# Nanobody design against a Micromonospora flavin reductase

Target, flavin reductase from Micromonospora (possibly one domain of it): MKPPEHLPSPPGWTCTGCGREWPCAVKQSQLLVEFGGARAALAVYLGSCLLAAARDLPGLQLERARNRFLGWLPRRPF

Starting nanobody, numbered sequentially along the chain: QVQLVETGGGLVQTGGSLRLSCKASGRIFSLLPMGWFRQAPGKERDFVAKILWFDGSTTYADSVKGRFTISRDNASNMVYLLMNNLKPEDTAVYYCAASTRFFRTSVSESSFSYWGQGTQVTVSS

The two are predicted to dock like this:
Amino acid sequence: MKPPEHLPSPPGWTCTGCGREWPCAVKQSQLLVEFGGARAALAVYLGSCLLAAARDLPGLQLERARNRFLGWLPRRPF
Amino acid sequence: QVQLVETGGGLVQTGGSLRLSCKASGRIFSLLPMGWFRQAPGKERDFVAKILWFDGSTTYADSVKGRFTISRDNASNMVYLLMNNLKPEDTAVYYCAASTRFFRTSVSESSFSYWGQGTQVTVSS
Repeated sequence: MKPPEHLPSPPGWTCTGCGREWPCAVKQSQLLVEFGGARAALAVYLGSCLLAAARDLPGLQLERARNRFLGWLPRRPF
Repeated sequence: QVQLVETGGGLVQTGGSLRLSCKASGRIFSLLPMGWFRQAPGKERDFVAKILWFDGSTTYADSVKGRFTISRDNASNMVYLLMNNLKPEDTAVYYCAASTRFFRTSVSESSFSYWGQGTQVTVSS
């Protein structure tokens, strides 16, 4: 049996591992490590997730969506 | 239930072509890297190709470069493997797979968490 994964769960977009809004804090840390400082690639990935989530969550306001998916990205190299 | 189902396998002559299809049941698969592996009789399961959904980048095993093409259609949740110029050495059970790692996923079987049941491809001399 594998440990719980922190994956999106469309169409609801809660985290499969912890139930919080995806990307959860754990997943954010994992993504920073996995992308290893490749900010542009991570931004493209998260922007693509935002677009998919916007299709699934018609009540999701744009400013909140931007903050949720992209607003946590470090301003400095990571 | 999240599932991957392969179709399109069969018997083909050397030099022939086949297109394998993988239907992914579950919206999550439109958000995961997808790939193909193959297992010849008596051999370990080997990497064939992978494709990332968010930038479309692809990676191929050296043995299939120039002959095989992986593609995906996120609207239909399908992944394809077009196999041209088939050789007897391509005879194997082909598996569709999905990874839970998104960037810098290795081509190792251990990086893939979801697997189909496989489809047989047989290439005759």

All structures and binding outcomes here come from computation, not measurement.

Step 1. The binder edits I28T and R101P were predicted to be severely damaging. In CDR1, I28 had packed against target P8, while R101 in CDR3 only grazed target E34. The variant had no reliable pose, so the loss of hydrophobic surface and the proline's backbone constraint were both possible causes. The starting design was kept.

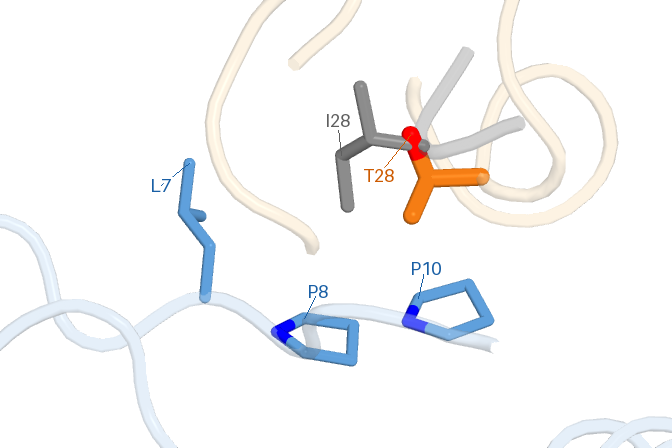
I28T near target L7, P8 and P10, with the old side chain gray, the new one orange and target residues blue. Each close-up shows one of several predicted models, with close polar atoms joined by dashes; the text counts only contacts that most of the models share.

Step 2. R27G with F54W was predicted to be damaging. Binder R27 had lain against target P10 and formed a salt bridge with D56, though close to the like-charged R55. F54, in CDR2, had rested on target V44 and Y45. Glycine cannot form a salt bridge and tryptophan needs more room, but no dependable pose showed which mattered.

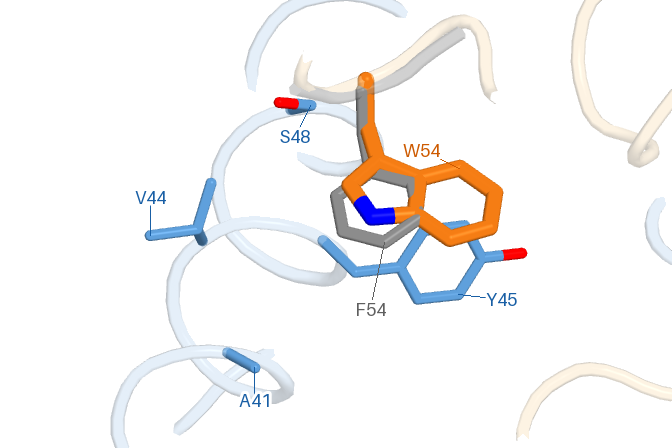
F54W beside target A41, V44, Y45 and S48.

Step 3. Pairing F54Y with R104I was predicted to be very damaging, and the binding pose became uncertain. Tyrosine added a hydroxyl to the ring that had met target V44 and Y45, possibly without a hydrogen-bond partner. Isoleucine replaced a charged CDR3 residue that had only skimmed target E34, F35 and G36.

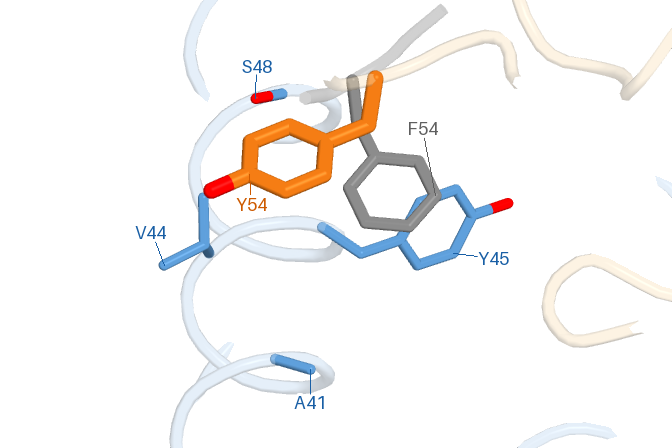
F54Y beside target A41, V44, Y45 and S48.

Step 4. F102P and T105F, both in CDR3, were predicted to be strongly advantageous. F102 had packed on target Y45 and made a backbone hydrogen bond to E34. Proline gave up that bond but nestled against target E34, F35 and Y45, and binder R101 gained a salt bridge with E34. Position 105 went from no stable contact to brushing E34. Proline may have stiffened the loop in a useful shape, although the edits were not separated. Both were carried forward in the best design so far.

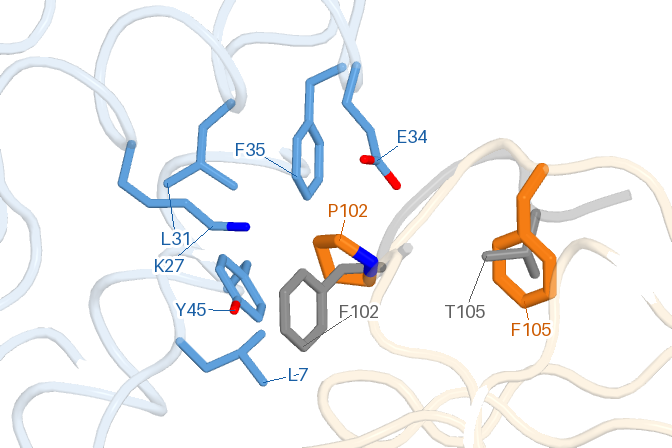
F102P and T105F with target L31, E34, F35 and Y45.

Step 5. R27K with F105K was predicted to be highly damaging. K27 kept arginine's contacts with target P10 and D56, whereas K105 no longer reached E34. The binder also lost R101's salt bridge to E34, F54's packing on F35 and R104's hydrogen bond to the F35 backbone. These losses suggested that position 105 might support the loop indirectly.

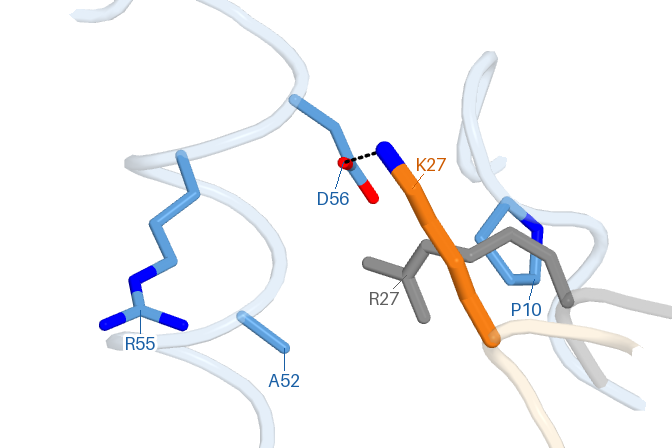
R27K near target P10, A52, R55 and D56.

Step 6. The reversion P102F, together with S110D, was predicted to be damaging. Phenylalanine regained its backbone bond to target E34 and packed on target L31, F35 and Y45. However, binder F103 lost its own backbone bond to E34 and its packing on A38 and A41. Position 110, previously without stable contact, just touched target K2. Proline may therefore have helped by positioning its neighbour.

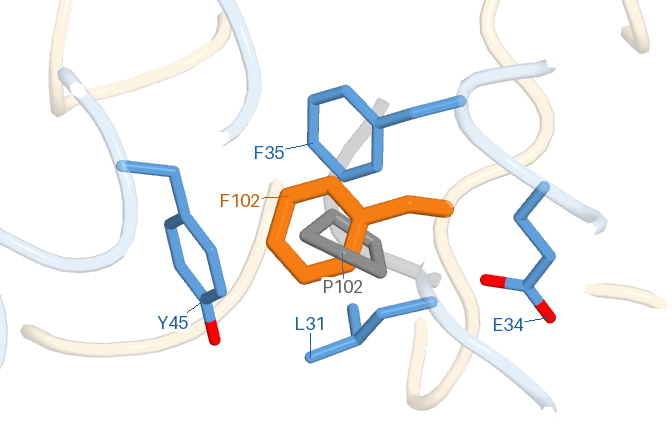
P102F among target L31, E34, F35 and Y45.

Step 7. For the CDR1 edits L31G and M34I, the predicted effect was advantageous. Binder L31 had packed on target P8, P10 and W13, but glycine made no lasting contact, and neither did binder position 34 before or after. The loop rearranged: F29 gained packing and a backbone-to-backbone hydrogen bond with target P8, I28 moved from P8 to L7, and R27 lost its P10 packing and D56 salt bridge. Removing leucine plausibly made room for F29's ring. Both edits joined the best design so far.

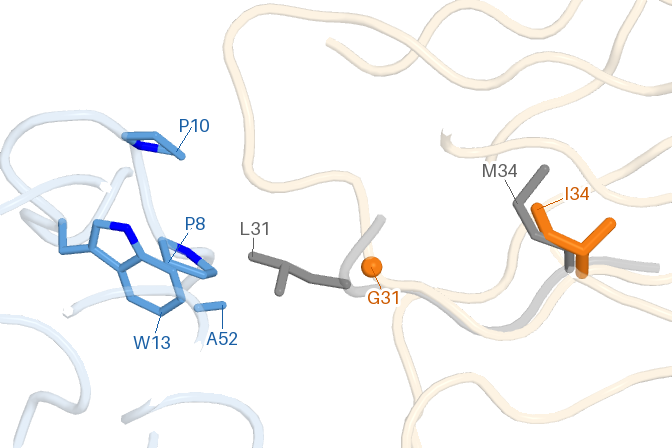
L31G and M34I with target P8, P10, W13 and A52.

Step 8. R104T with Y114A was predicted to be severely damaging. Binder R104 had hydrogen-bonded to target E34 through its own backbone and also to the backbone of F35, while Y114 lay at the edge of target L7. Both side chains shrank, perhaps leaving CDR3 less supported, and no trustworthy pose emerged.

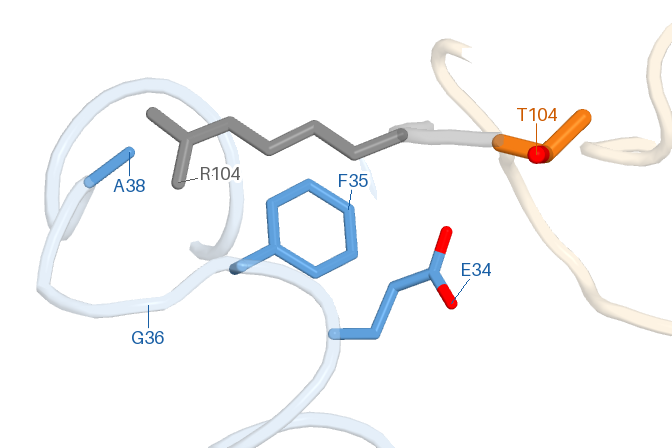
R104T, overlaid on the earlier pose, near target E34, F35, G36 and A38.

Step 9. Combining T100W and R101D was predicted to be very damaging. Binder T100 had hydrogen-bonded to target E5 and packed on E5 and L7, and R101 had paired with E34. The pose was unresolved, but tryptophan may have crowded a small polar site, and aspartate would be expected to repel the glutamate that arginine attracted.

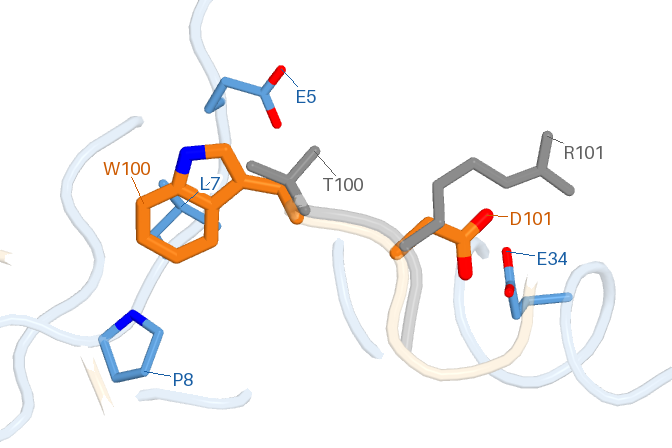
T100W and R101D, overlaid on the earlier pose, with target E5, L7, P8 and E34.

Step 10. P102K with F105M was predicted to be heavily damaging and yielded no credible pose. A flexible, charged lysine replaced the proline seated on target E34, F35 and Y45, while methionine replaced the ring skimming E34. Either could have loosened CDR3.

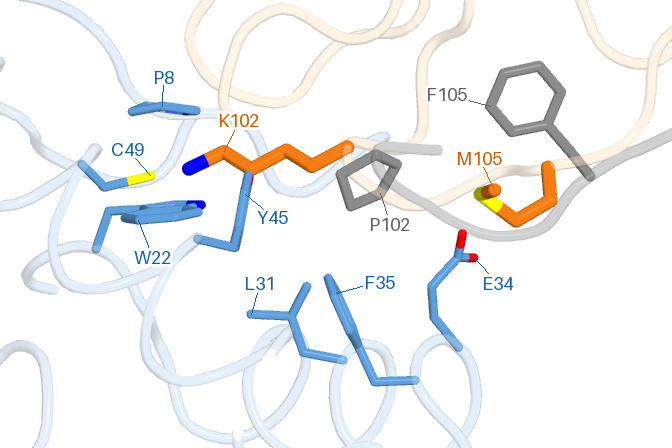
P102K and F105M, overlaid on the earlier pose, with target L31, E34, F35 and Y45.

Step 11. The edits W53I and P102F were predicted to be highly damaging. Binder W53, in CDR2, had spread across target Y45, S48 and C49, a helical surface that isoleucine would probably cover less well. The proline against target E34, F35 and Y45 was also gone, and the binder could not be placed reliably.

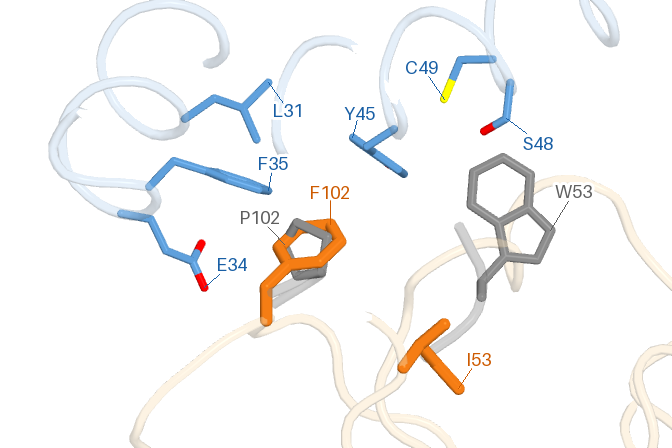
P102F and W53I with target E34, F35, Y45, S48 and C49.

Step 12. R27D with F103I was predicted to be severely damaging, leaving the pose in doubt. Binder R27 by now only brushed target S9 and P10, whereas F103 packed on E34, F35, A38 and A41. Branched isoleucine may have fitted that patch less well than a flat ring, though the charge reversal could also have contributed.

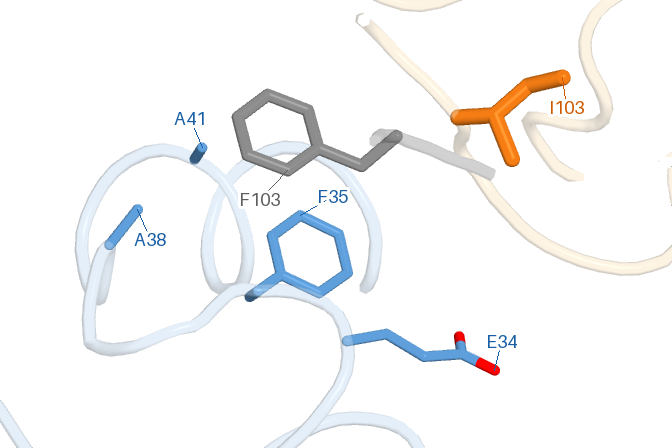
F103I beside target E34, F35, A38 and A41.

Step 13. Together, F29I and R104Y were predicted to be very damaging. Binder F29 had sat among target P8, P10, W13 and A52, where an aromatic ring suits the prolines and tryptophan. Tyrosine replaced the arginine bonded to target E34 and F35. No convincing pose remained to distinguish the effects.

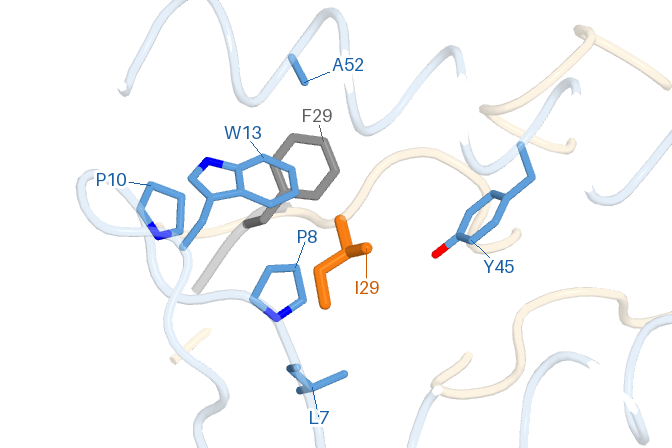
F29I, overlaid on the earlier pose, among target P8, P10, W13 and A52.

Step 14. F103W with Y114T was predicted to be strongly damaging, with no settled pose. Tryptophan may have been too large for F103's place against target F35, A38 and A41. Threonine also removed a ring that, although marginal to target L7, might have supported the binder's own loop.

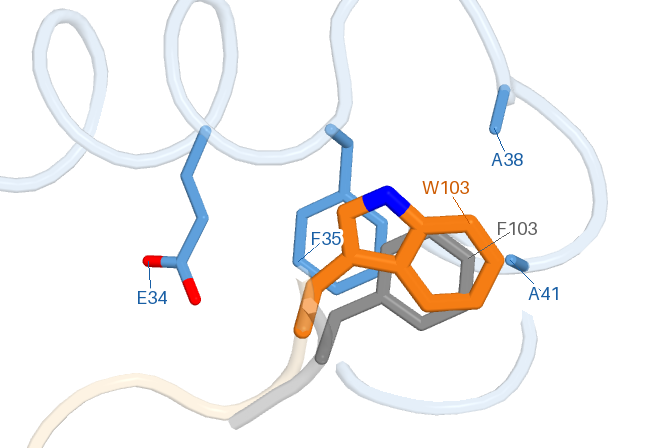
F103W beside target E34, F35, A38 and A41.

Step 15. The pair I28S and F54M was predicted to be highly damaging. Yet S28 still met target L7, and M54 retained phenylalanine's partners, target F35, A41, V44 and Y45. Elsewhere, binder F29 lost target A52 and R104 lost its bond to the F35 backbone. The contacts only partly explained so large a decline.

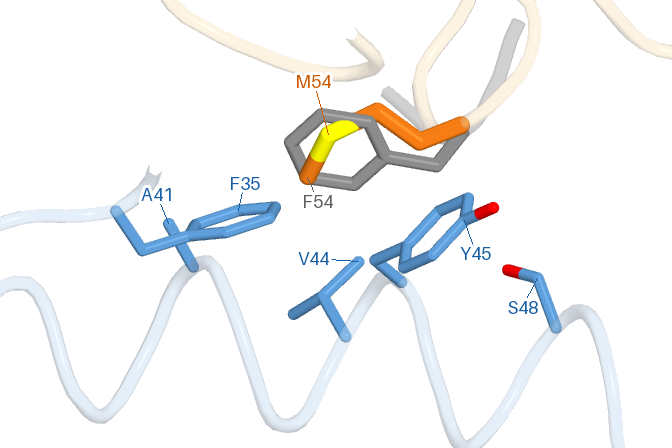
M54 and the F54 it replaced, beside target F35, A41, V44 and Y45.

Step 16. F103Y with Y114N was predicted to be severely damaging. Y103 preserved the backbone bond to target E34 and the packing on E34, F35, A38 and A41. N114 lost the light touch on target L7, and binder F29 lost its backbone bond to P8. These modest changes left the size of the effect unexplained.

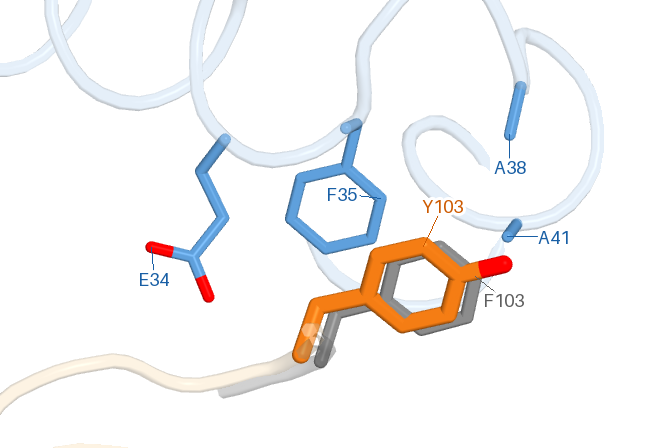
F103Y beside target E34, F35, A38 and A41.

Step 17. For F29Y with T100R, the predicted effect was very damaging. Tyrosine added a hydroxyl to the ring lodged among target P8, P10, W13 and A52. Arginine could in principle pair with target E5, but may have been too long for threonine's place beside E5 and L7. No reliable pose was found.

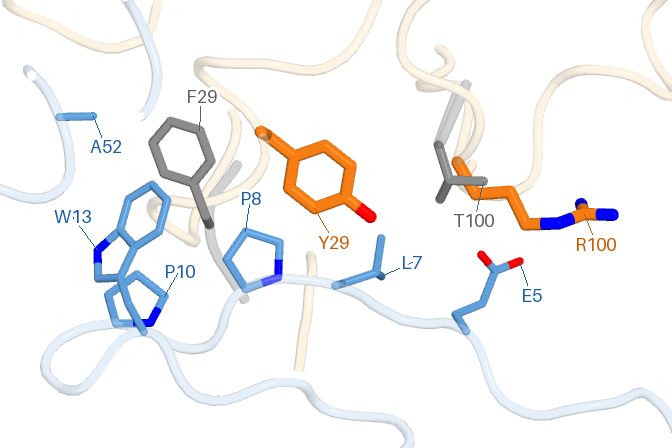
F29Y and T100R, overlaid on the earlier pose, with target E5, L7, P8, P10 and W13.

Step 18. F29V with F103W was predicted to be heavily damaging. V29 kept none of phenylalanine's steady contacts with target P8, P10, W13 and A52. W103 still packed on target F35, A38 and A41 but lost E34, and binder R104 lost its bond to F35. Binder R27 regained target P10 and the D56 salt bridge, which apparently did not compensate.

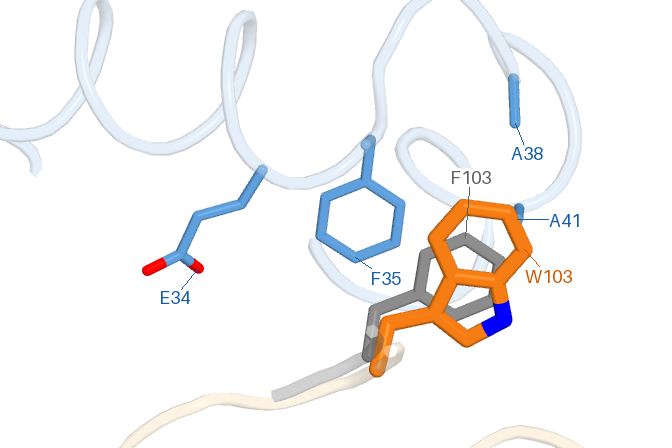
F103W with target E34, F35, A38 and A41.

Step 19. W53L with F105Y was predicted to be severely damaging and gave no dependable pose. Like isoleucine, leucine offered less surface than tryptophan to target Y45, S48 and C49. The hydroxyl added at binder position 105, near target E34, could also have played a part.

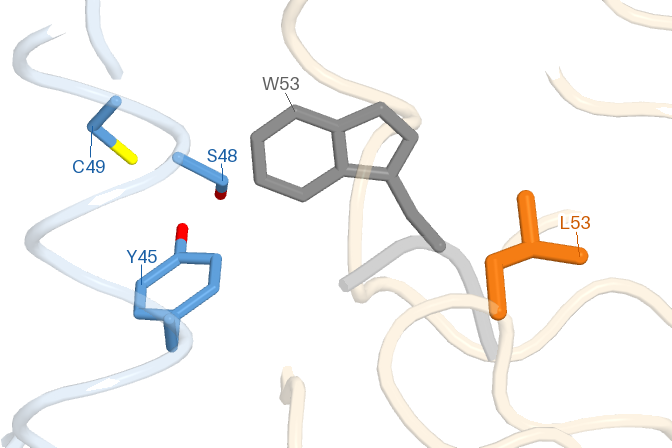
W53L beside target Y45, S48 and C49.

The best design overall came from step 7. It carried L31G, M34I, F102P and T105F, had a confidently modelled interface, and was predicted to bind far better than the start.

Its sequence: QVQLVETGGGLVQTGGSLRLSCKASGRIFSGLPIGWFRQAPGKERDFVAKILWFDGSTTYADSVKGRFTISRDNASNMVYLLMNNLKPEDTAVYYCAASTRPFRFSVSESSFSYWGQGTQVTVSS

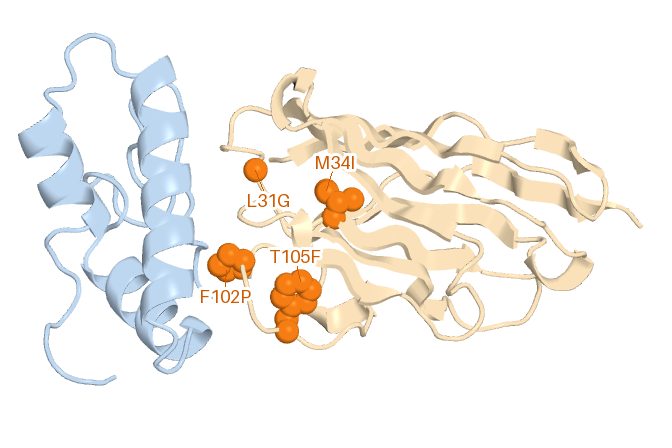
The whole final complex, with the target pale blue, the binder pale orange and side chains that differ from the start as orange spheres.

The predictions favored three features, although edits always came in pairs, so each positional preference is an inference. Against the target's proline-rich loop, they favored binder F29 on P8, P10, W13 and A52, with glycine at binder position 31 leaving room, I28 on L7, and a small polar T100 bonding to E5. Along the target helix, they favored broad aromatic side chains: binder W53 over Y45, S48 and C49, and F54 over F35, A41, V44 and Y45. Around target E34 and F35, they favored a positive R101, a rigid P102, F103 reaching A38 and A41, and R104's hydrogen bonds, with F105 at the margin.

The predictions disfavored variants that put aliphatic side chains in place of binder rings 29, 53, 54 or 103, enlarged those phenylalanines, added bulk at 100 or placed an acid at 101. Variants replacing P102, R104, F105 or Y114 also fared worse, even though the last two had little contact with the target.